# Designing a helical minibinder against the F49 loop of a DUF2846 protein

## The site and the starting design

The target is a DUF2846 domain-containing protein from Pseudomonadota, and the site is built mostly from loops. That poses a mixed chemical problem. Greasy and aromatic side chains (L48, F49, L91, F113, F122, F123) are exposed and need to be covered, while the loop backbone between them carries polar groups that want hydrogen-bonding partners. A binder has to satisfy both on one small surface.

Target: MIKSITFFALTTLGAILTGCAAPGPQFTGLQGVPQGSAELIVYRKSALFASGHTMPLLIDGNKVGELYNGSYFQQQLSPGNHSIKVTTGGLGKSAEATVQLAPGARKFLHLDFPTGPLANSFFVGVTLEERGEAMALEDLKNLSSAKPPAAVK

The starting point was a 68-residue minibinder that sets two helices against this site.

Starting binder: SEEEIEERLDFLLTDFRNIFKELKKKGDKGLLKQLLKEFREYAESIPEGNEKHEKLEKEFEKVEKLLQ

Computed backbone of the complex, before any changes:
């Protein structure tokens, strides 16, 4: 199959140099979670590594979007357990996580590319790890929404 | 597995070359230094011994010479 990664790299030249590829607005803060609902935020920090690649995000087996370089995906979900998956397009194995969301709860998942000399981390292409709100808010300050503006409320 | 090692190295080689080509046009040494830092960190997790690992190190050396 010829799916040219080169075409994406050429069309995202500005994103590689500026880190802006996500279509939505920059993060400005959290809103309240409606009663009877919950919220999940999955985010990917800016880096030069893989900056021209997007990573499909699946919630409960359904593709809901893609994580751009320097982006976050914000989604209201029903309370309960949800299966989260991010696929890599050849960088290695997909990441999977299960989150349990109480009514009114919000959770943050950090998508990361494991680095360093740890041999056991070599086989993992990406990770999804829960982060506490304070750390996640610091990470989100410079990120842009992966949702197009028309999809953001 | 050896196949996974080669796939990871192929990704790194392709990604590094593409990004280097674009950053070289800009002439920004700060971004070239960041490129090297990020890719050396990712390369450290990959077992040595594959010939593509040496190719990747040679690509890093090309950028290092530009920063001298």
């Amino acid at each position: 199959m010829i799916k040219s990664i080169t075409f994406f790299a050429l069309t995202t030249l500005g994103a590689i140099l500026t880190g802006c590829a996500a279509p939505g607005p920059q993060f400005t803060g959290l809103q309240g979670v409606p009663q009877g609902s919950a919220e999940l935020i999955v985010y990917r920090k800016s880096a030069l590594f893989a900056s021209g690649h997007t990573m499909p995000l699946l919630i409960d087996g359904n593709k809901v979007g893609e994580l751009y370089n320097g982006s976050y995906f914000q989604q209201q979900l029903s309370p309960g357990n949800h299966s989260i998956k991010v696929t890599t397009g050849g960088l290695g194995k997909s990441a999977e996580a299960t989150v349990q969301l109480a009514p009114g709860a919000r959770k943050f998942l950090h998508l990361d590319f494991p680095t360093g000399p740890l041999a056991n981390s070599f086989f993992v292409g990406v990770t999804l790890e829960e982060r506490g709100e304070a750390m996640a808010l610091e990470d989100l300050k410079n990120l842009s929404s992966a949702k197009p503006p028309a999809a953001v409320k | 597995s050896e196949e996974e090692i080669e796939e990871r190295l192929d990704f790194l080689l392709t990604d590094f070359r593409n990004i280097f080509k674009e950053l070289k046009k800009k002439g920004d040494k700060g971004l070239l230094k960041q490129l090297l830092k990020e890719f050396r960190e990712y390369a450290e997790s990959i077992p040595e011994g594959n010939e593509k690992h040496e190719k990747l190190e040679k690509e890093f050396e090309k950028v290092e010479k530009l920063l001298q």

On helix 1 of the binder, F11 packed against the target's F49, H53 and L91, R8 hydrogen-bonded to the backbone of L91 and F122, and D15 did the same to the backbone of A50. On helix 2, L35 and E38 covered L48, F39 sat on F49, and Y42 packed against F49, F113 and T115.

All structures and binding effects described here come from computation, not from experiments, so treat them as predictions. Each variant below was built on the running best at that point.

## The middle of helix 1 and its neighbor, helix 2

The first variant was F11→I/L23→W, and it is predicted to bind far worse, so the starting design stayed the running best. F11 had packed on the target's F49, H53 and L91, while L23, further along the helix, only grazed L48. The model gave no trustworthy pose for the variant, so its new contacts can't be read. Isoleucine is smaller than phenylalanine and has no ring, which probably left the F49 region poorly filled, though L23→W may have contributed.

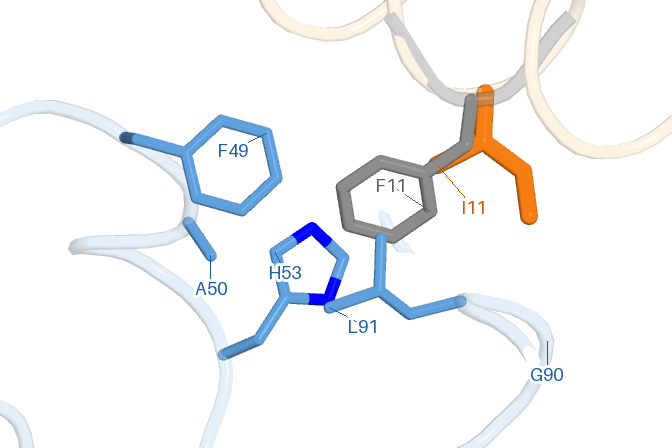
Close-up of F11→I laid onto the earlier design's pose, with the binder's old side chain in gray, the new one in orange, and target residues F49, A50, H53, G90 and L91 in blue. Here and below, any dashes link polar atoms that lie close in one sampled model; the discussion ignores those that don't recur across predictions.

Next came D15→N/L23→I. This one is also predicted to bind far worse, and it was dropped. D15 had used its side chain to hydrogen-bond to the backbone of the target's A50. Asparagine is about the same size but uncharged, so the loss of the negative charge is a likely factor. Again no reliable pose emerged to confirm that, and L23 changed at the same time.

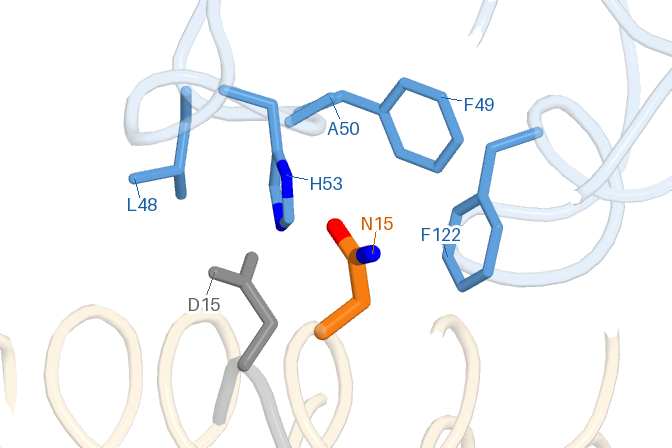
Close-up of D15→N near target residues L48, F49, A50, H53 and F122.

I19→L/Y42→Q is predicted to bind about as well as the running best, which was kept. On helix 1, I19 had lightly touched the target's L48, A50 and S51, and leucine packed on L48 instead. On helix 2, Y42 had covered F49, F113 and T115, but glutamine kept only F49. I46 of the binder also let go of F122. The contacts don't show why these losses cost so little; the better-seated L19 may have offset some of them.

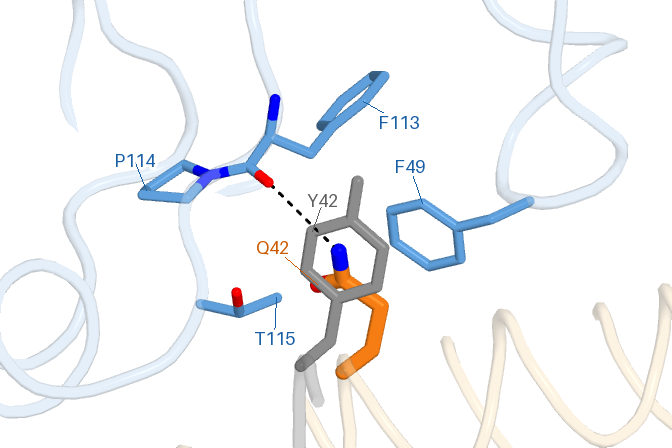
Close-up of Y42→Q near target residues F49, F113, P114 and T115.

With F39→M/Y42→W, the variant is predicted to bind far worse, and the running best did not change. Both residues are on helix 2 and both had packed on the target's F49, with Y42 reaching F113 and T115 as well. No dependable pose was predicted. Tryptophan is bulkier than tyrosine and may not fit between those residues, but the loss of F39's ring could matter just as much.

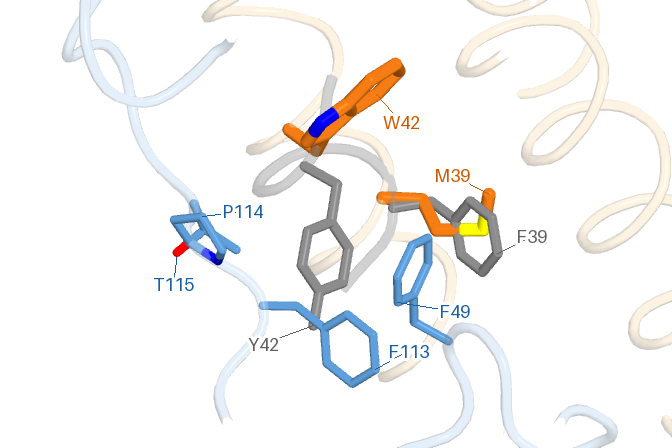
Close-up of F39→M and Y42→W laid onto the earlier design's pose, near target residues F49, F113, P114 and T115.

F11→Y/L31→M is predicted to bind worse, though this time with a readable pose, and it was not kept. Y11 still packed on the target's F49 and L91 but lost H53. M31, on helix 2, gained a proper contact with L48 where leucine had only brushed it. Elsewhere, R8 gave up its hydrogen bonds to the backbone of L91 and F122 and picked up packing on F123, while E41 came off T115. Tyrosine's extra hydroxyl is probably unwelcome in such a greasy spot.

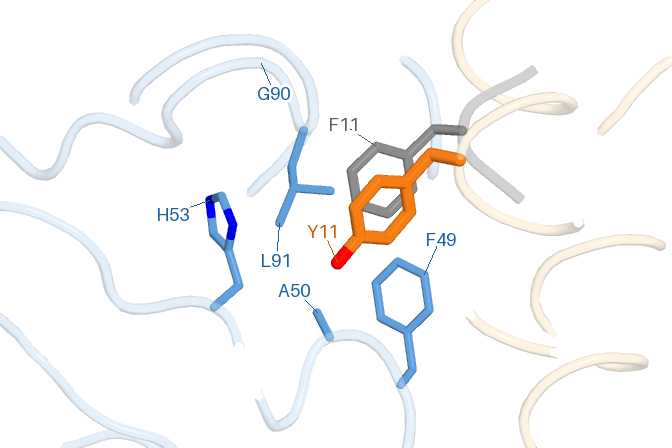
Close-up of F11→Y near target residues F49, A50, H53, G90 and L91.

The variant Q34→R/Y42→K is predicted to bind worse, so it was set aside too. R34 stayed on the target's L48, much as glutamine had. K42 held on to F49 and T115 and hydrogen-bonded to the backbone of F113, but it no longer packed on F113's side. The whole binder shifted, and R8's hydrogen bonds and E41's contact with T115 were lost. Lysine brings a charge and no ring, which likely makes it a weaker partner for this aromatic patch.

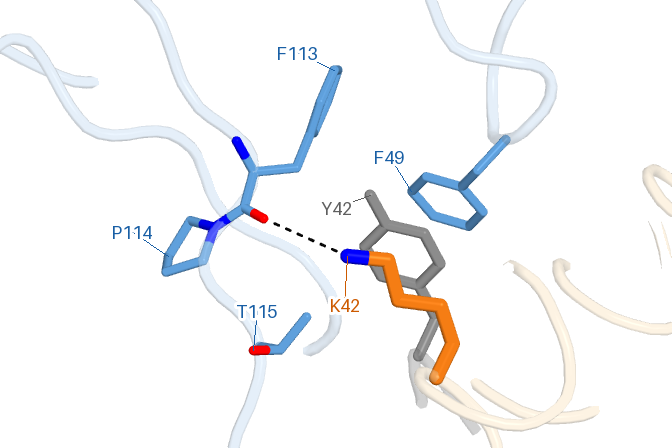
Close-up of Y42→K near target residues F49, F113, P114 and T115.

## The start of helix 1, beside F122 and F123

E4→S/R8→S is predicted to bind better, and it became the running best. E4 had packed on the target's F123; S4 only skimmed F122. R8 had packed on L91 and F122 and hydrogen-bonded to their backbone, whereas S8 packed on F123 and V124 and hydrogen-bonded to the backbone of V124. F11 gained V124, and I46 lost F122. Two small side chains may have let this end of the helix settle differently, but the contacts don't say which mutation helped.

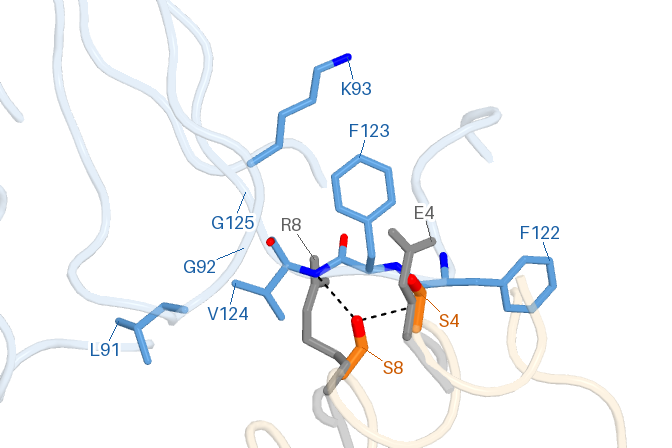
Close-up of E4→S and R8→S near target residues L91, G92, K93, F122, F123, V124 and G125.

## Around the F49 loop again: F11, D15, I19 and L35

On that new background, F11→H/D15→E is predicted to bind far worse, and it was rejected. F11 now packed on the target's F49, A50, H53, L91 and V124, and D15 still held the backbone of A50. The variant had no pose worth reading. Histidine is aromatic but smaller and more polar than phenylalanine, so it probably covers this greasy group less well. Glutamate's extra length may have hurt as well, and the pair can't be separated.

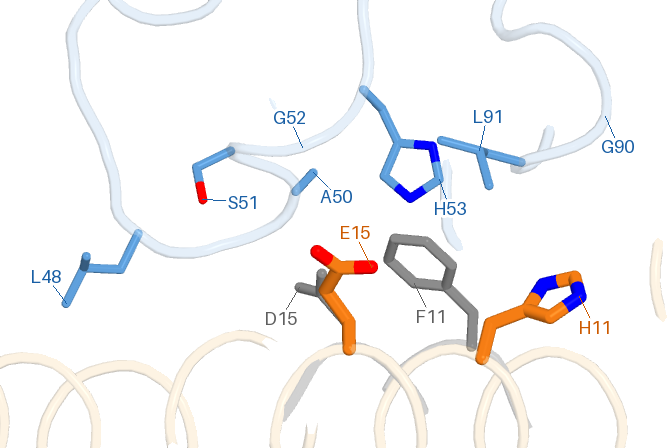
Close-up of F11→H and D15→E laid onto the earlier design's pose, near target residues L48, A50, S51, G52, H53, G90 and L91.

I19→Q/L35→E is predicted to bind far worse, leaving the running best in place. I19 on helix 1 and L35 on helix 2 had both packed on the target's L48. No confident arrangement was found for the variant. Swapping two greasy side chains for a polar one and a charged one probably stripped L48 of its cover, with no way to divide the blame.

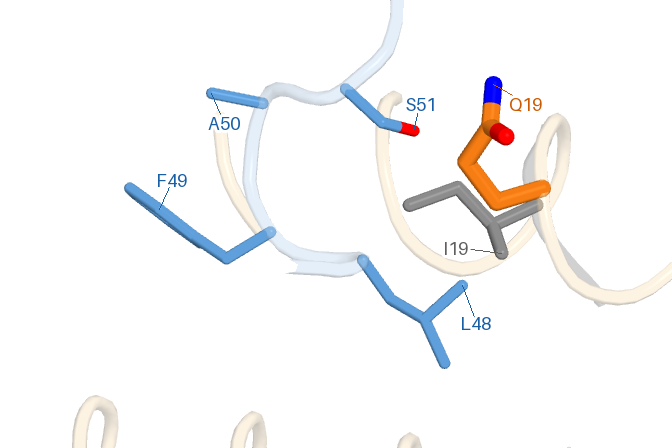
Close-up of I19→Q laid onto the earlier design's pose, near target residues L48, F49, A50 and S51.

F11→L/Y42→I is also predicted to bind far worse and went no further. F11 was in its five-residue cluster, and Y42 packed on the target's F49, F113 and T115 while hydrogen-bonding to the backbone of F113. The prediction offered no usable pose. Both mutations swapped a ring for a smaller aliphatic chain, and that shared loss of aromatic surface is the likeliest reason.

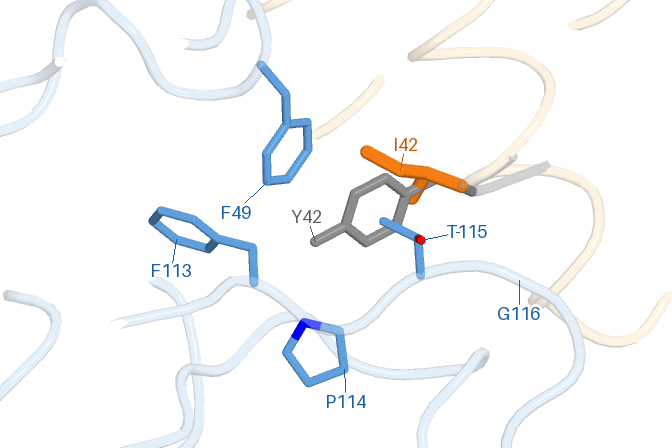
Close-up of Y42→I laid onto the earlier design's pose, near target residues F49, F113, P114, T115 and G116.

S8→R/D15→E put arginine back at position 8, and the variant is predicted to bind far worse, so S8 and D15 both stayed. S8 had packed on the target's F123 and V124 and hydrogen-bonded to V124's backbone; D15 had its bond to the backbone of A50. The binding pose could not be trusted. Glutamate keeps the negative charge of D15 but is longer, so a poor fit beside A50 is one plausible cause. The change at position 8 can't be excluded from this variant alone.

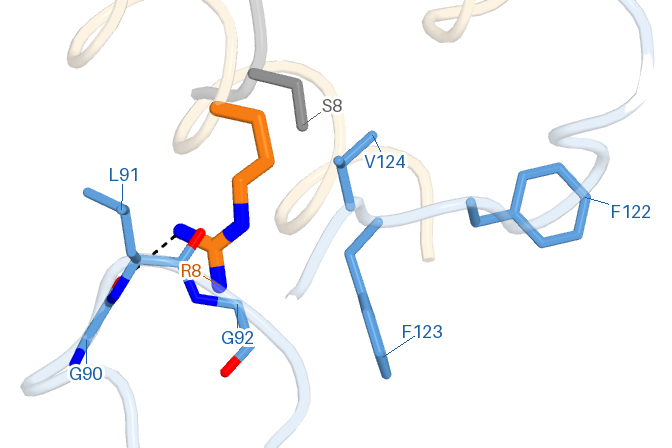
Close-up of S8→R near target residues G90, L91, G92, F122, F123 and V124.

K25→R/L35→N is predicted to bind far worse, and the running best held. K25, late in helix 1, had no steady contact with the target, and arginine keeps its positive charge. L35 had packed on L48. With no reliable pose the case is indirect, but polar asparagine in place of greasy leucine is the more likely problem.

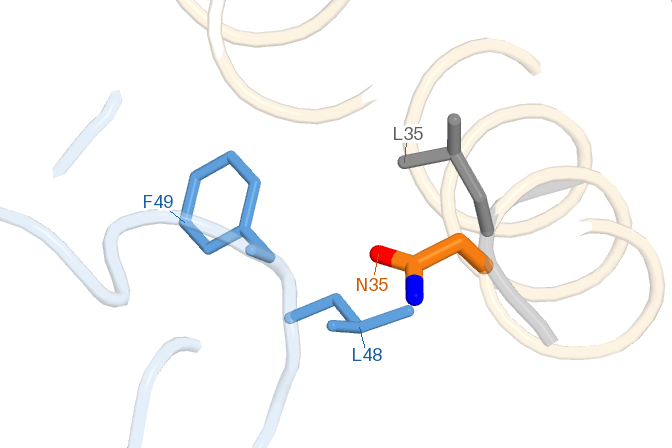
Close-up of L35→N laid onto the earlier design's pose, near target residues L48 and F49.

## Position 42, facing F49, F113 and T115

L31→K/Y42→H is predicted to bind better, and it became the new running best. K31 only grazed the target's L48, just as leucine had. H42 kept the packing on F49, F113 and T115 but gave up tyrosine's hydrogen bond to the backbone of F113. Histidine is a smaller ring that is still polar, which may suit this spot, although the contacts alone don't explain the gain and L31→K may share in it.

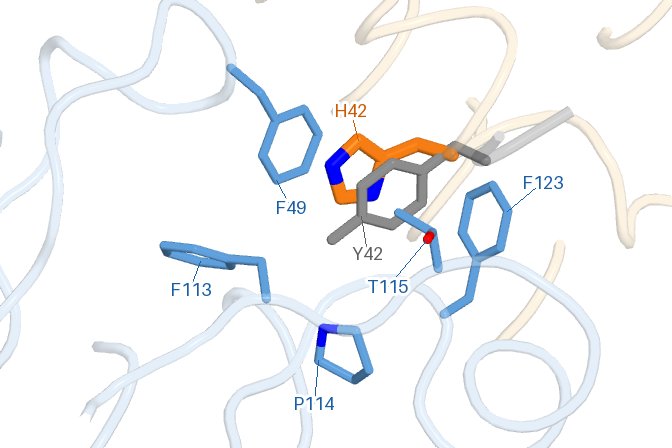
Close-up of Y42→H near target residues F49, F113, P114, T115 and F123.

E22→F/A43→M is predicted to bind worse and was not carried forward. E22, on helix 1, had packed on the target's I16 and L17; F22 made no steady contact at all. Position 43 on helix 2 touched nothing before or after, and I19 came off L48. Adding greasy surface that finds no partner is probably a poor trade.

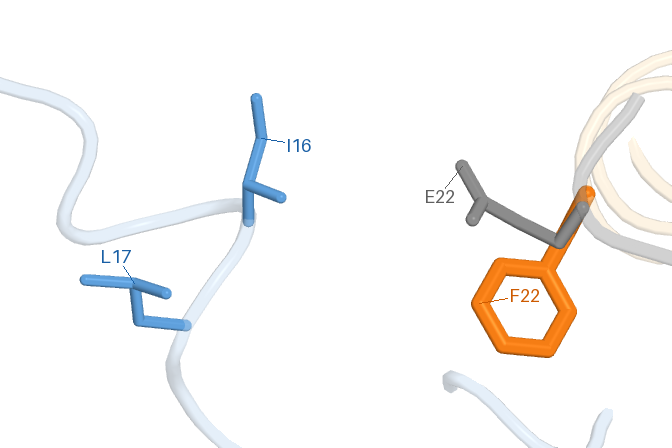
Close-up of E22→F near target residues I16 and L17.

F39→Y/H42→F is predicted to bind worse, so F39 and H42 remained. Y39 stayed on the target's F49 and added a hydrogen bond to the backbone of A50. F42 kept F49 and T115, lost F113, reached F122 and V124, and formed a backbone-to-backbone hydrogen bond with T115. The binder moved as a whole: I5 gained F122, L12 gained L91 and S8 gained a hydrogen bond to the backbone of G92, but S8 lost F123 and F11 lost both F49 and A50. Phenylalanine keeps a ring at position 42 without histidine's polarity, which may have favored the shift, though Y39 could also have caused it.

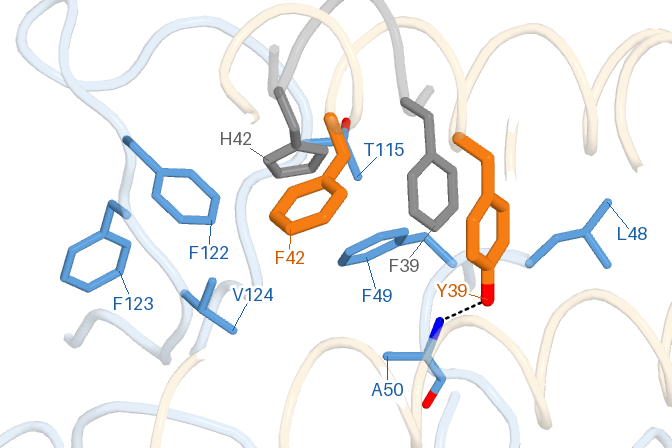
Close-up of F39→Y and H42→F near target residues L48, F49, A50, T115, F122, F123 and V124.

## Position 8 by F123, and position 15 by A50

S8→R/K37→R is predicted to bind better, and it took over as the running best. S8 had packed on the target's F123 and V124. R8 packed on A119 and F123 and hydrogen-bonded to the backbone of F123. Position 37 on helix 2 had no steady contact either way. E7 gained F123, L12 lost it, and S45, just after helix 2, gained a side-chain hydrogen bond to the backbone of T115 and a backbone hydrogen bond to N120. Arginine's greater length probably explains its reach to A119.

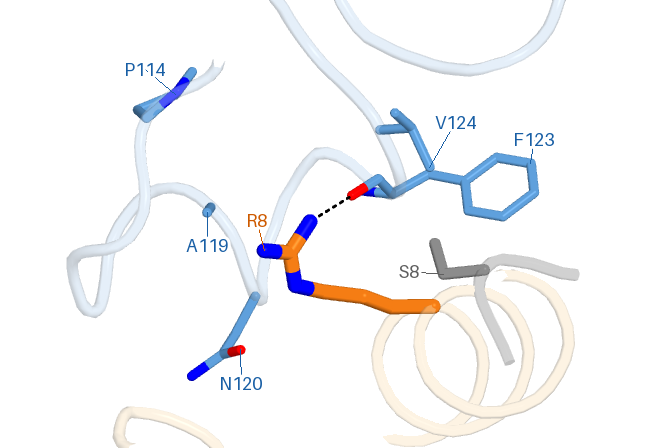
Close-up of S8→R near target residues P114, A119, N120, F123 and V124.

D15→F/H42→L is predicted to bind far worse, and the running best was left as it was. D15 had hydrogen-bonded to the backbone of the target's A50, and H42 had packed on F49, F113 and T115. No credible pose was predicted. Phenylalanine can't replace the aspartate's charged side chain, and leucine offers neither a ring nor polarity, so either change could be responsible.

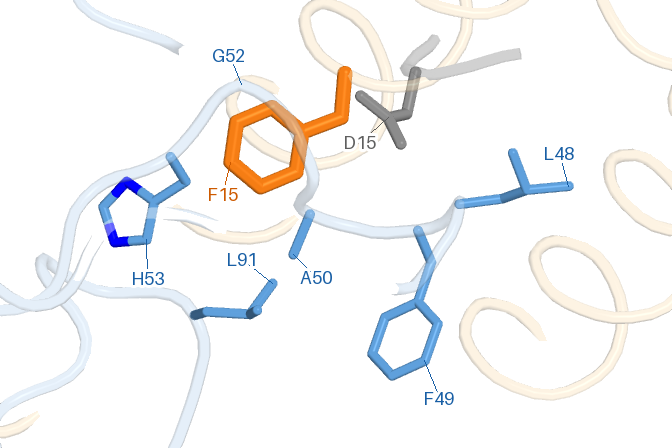
Close-up of D15→F near target residues L48, F49, A50, G52, H53 and L91.

## The best design

The overall best was therefore the S8→R/K37→R variant, predicted to bind far better than the starting design. It differs from that start by E4→S, L31→K, K37→R and Y42→H; position 8 went from arginine to serine and back.

Final binder: SEESIEERLDFLLTDFRNIFKELKKKGDKGKLKQLLREFREHAESIPEGNEKHEKLEKEFEKVEKLLQ

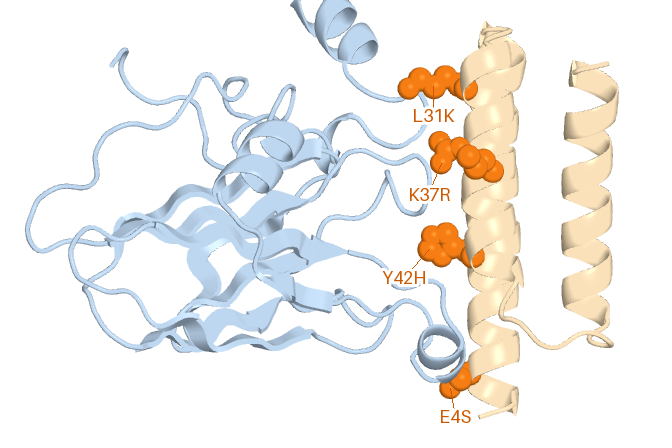
The whole final complex, with the target in pale blue, the binder in pale orange, and the side chains that differ from the start shown as orange spheres.

## What this target wants from a binder

The predictions favor a large, purely greasy ring at position 11, packed among the target's F49, A50, H53, L91 and V124. Isoleucine, leucine, histidine and tyrosine all came out worse there, tyrosine less severely, though each had a partner mutation.

At position 15 they favor aspartate, whose short, charged side chain hydrogen-bonds to the backbone of A50. Asparagine, glutamate and phenylalanine all appeared in variants predicted to be far worse, so both charge and length seem to matter, again with partners present each time.

Around L48, keep position 35 greasy: glutamate and asparagine both went with large predicted losses. Position 19 probably wants the same, since leucine was tolerated and glutamine was not, but glutamine was only tried alongside L35→E. F39 on F49 is best left alone, with methionine and tyrosine both found in worse variants.

Position 42 seems to suit a modest ring with some polarity. Histidine did best and tyrosine served well. Glutamine came out about even, while tryptophan, lysine, isoleucine, phenylalanine and leucine all sat in losing pairs.

Position 8 depends on its surroundings. Serine and arginine each appeared in an improved variant, so neither is a rule. Serine at 4 and lysine at 31 were accepted, but their own contributions were never isolated. Finally, avoid adding greasy bulk where it finds no partner, as E22→F/A43→M suggests.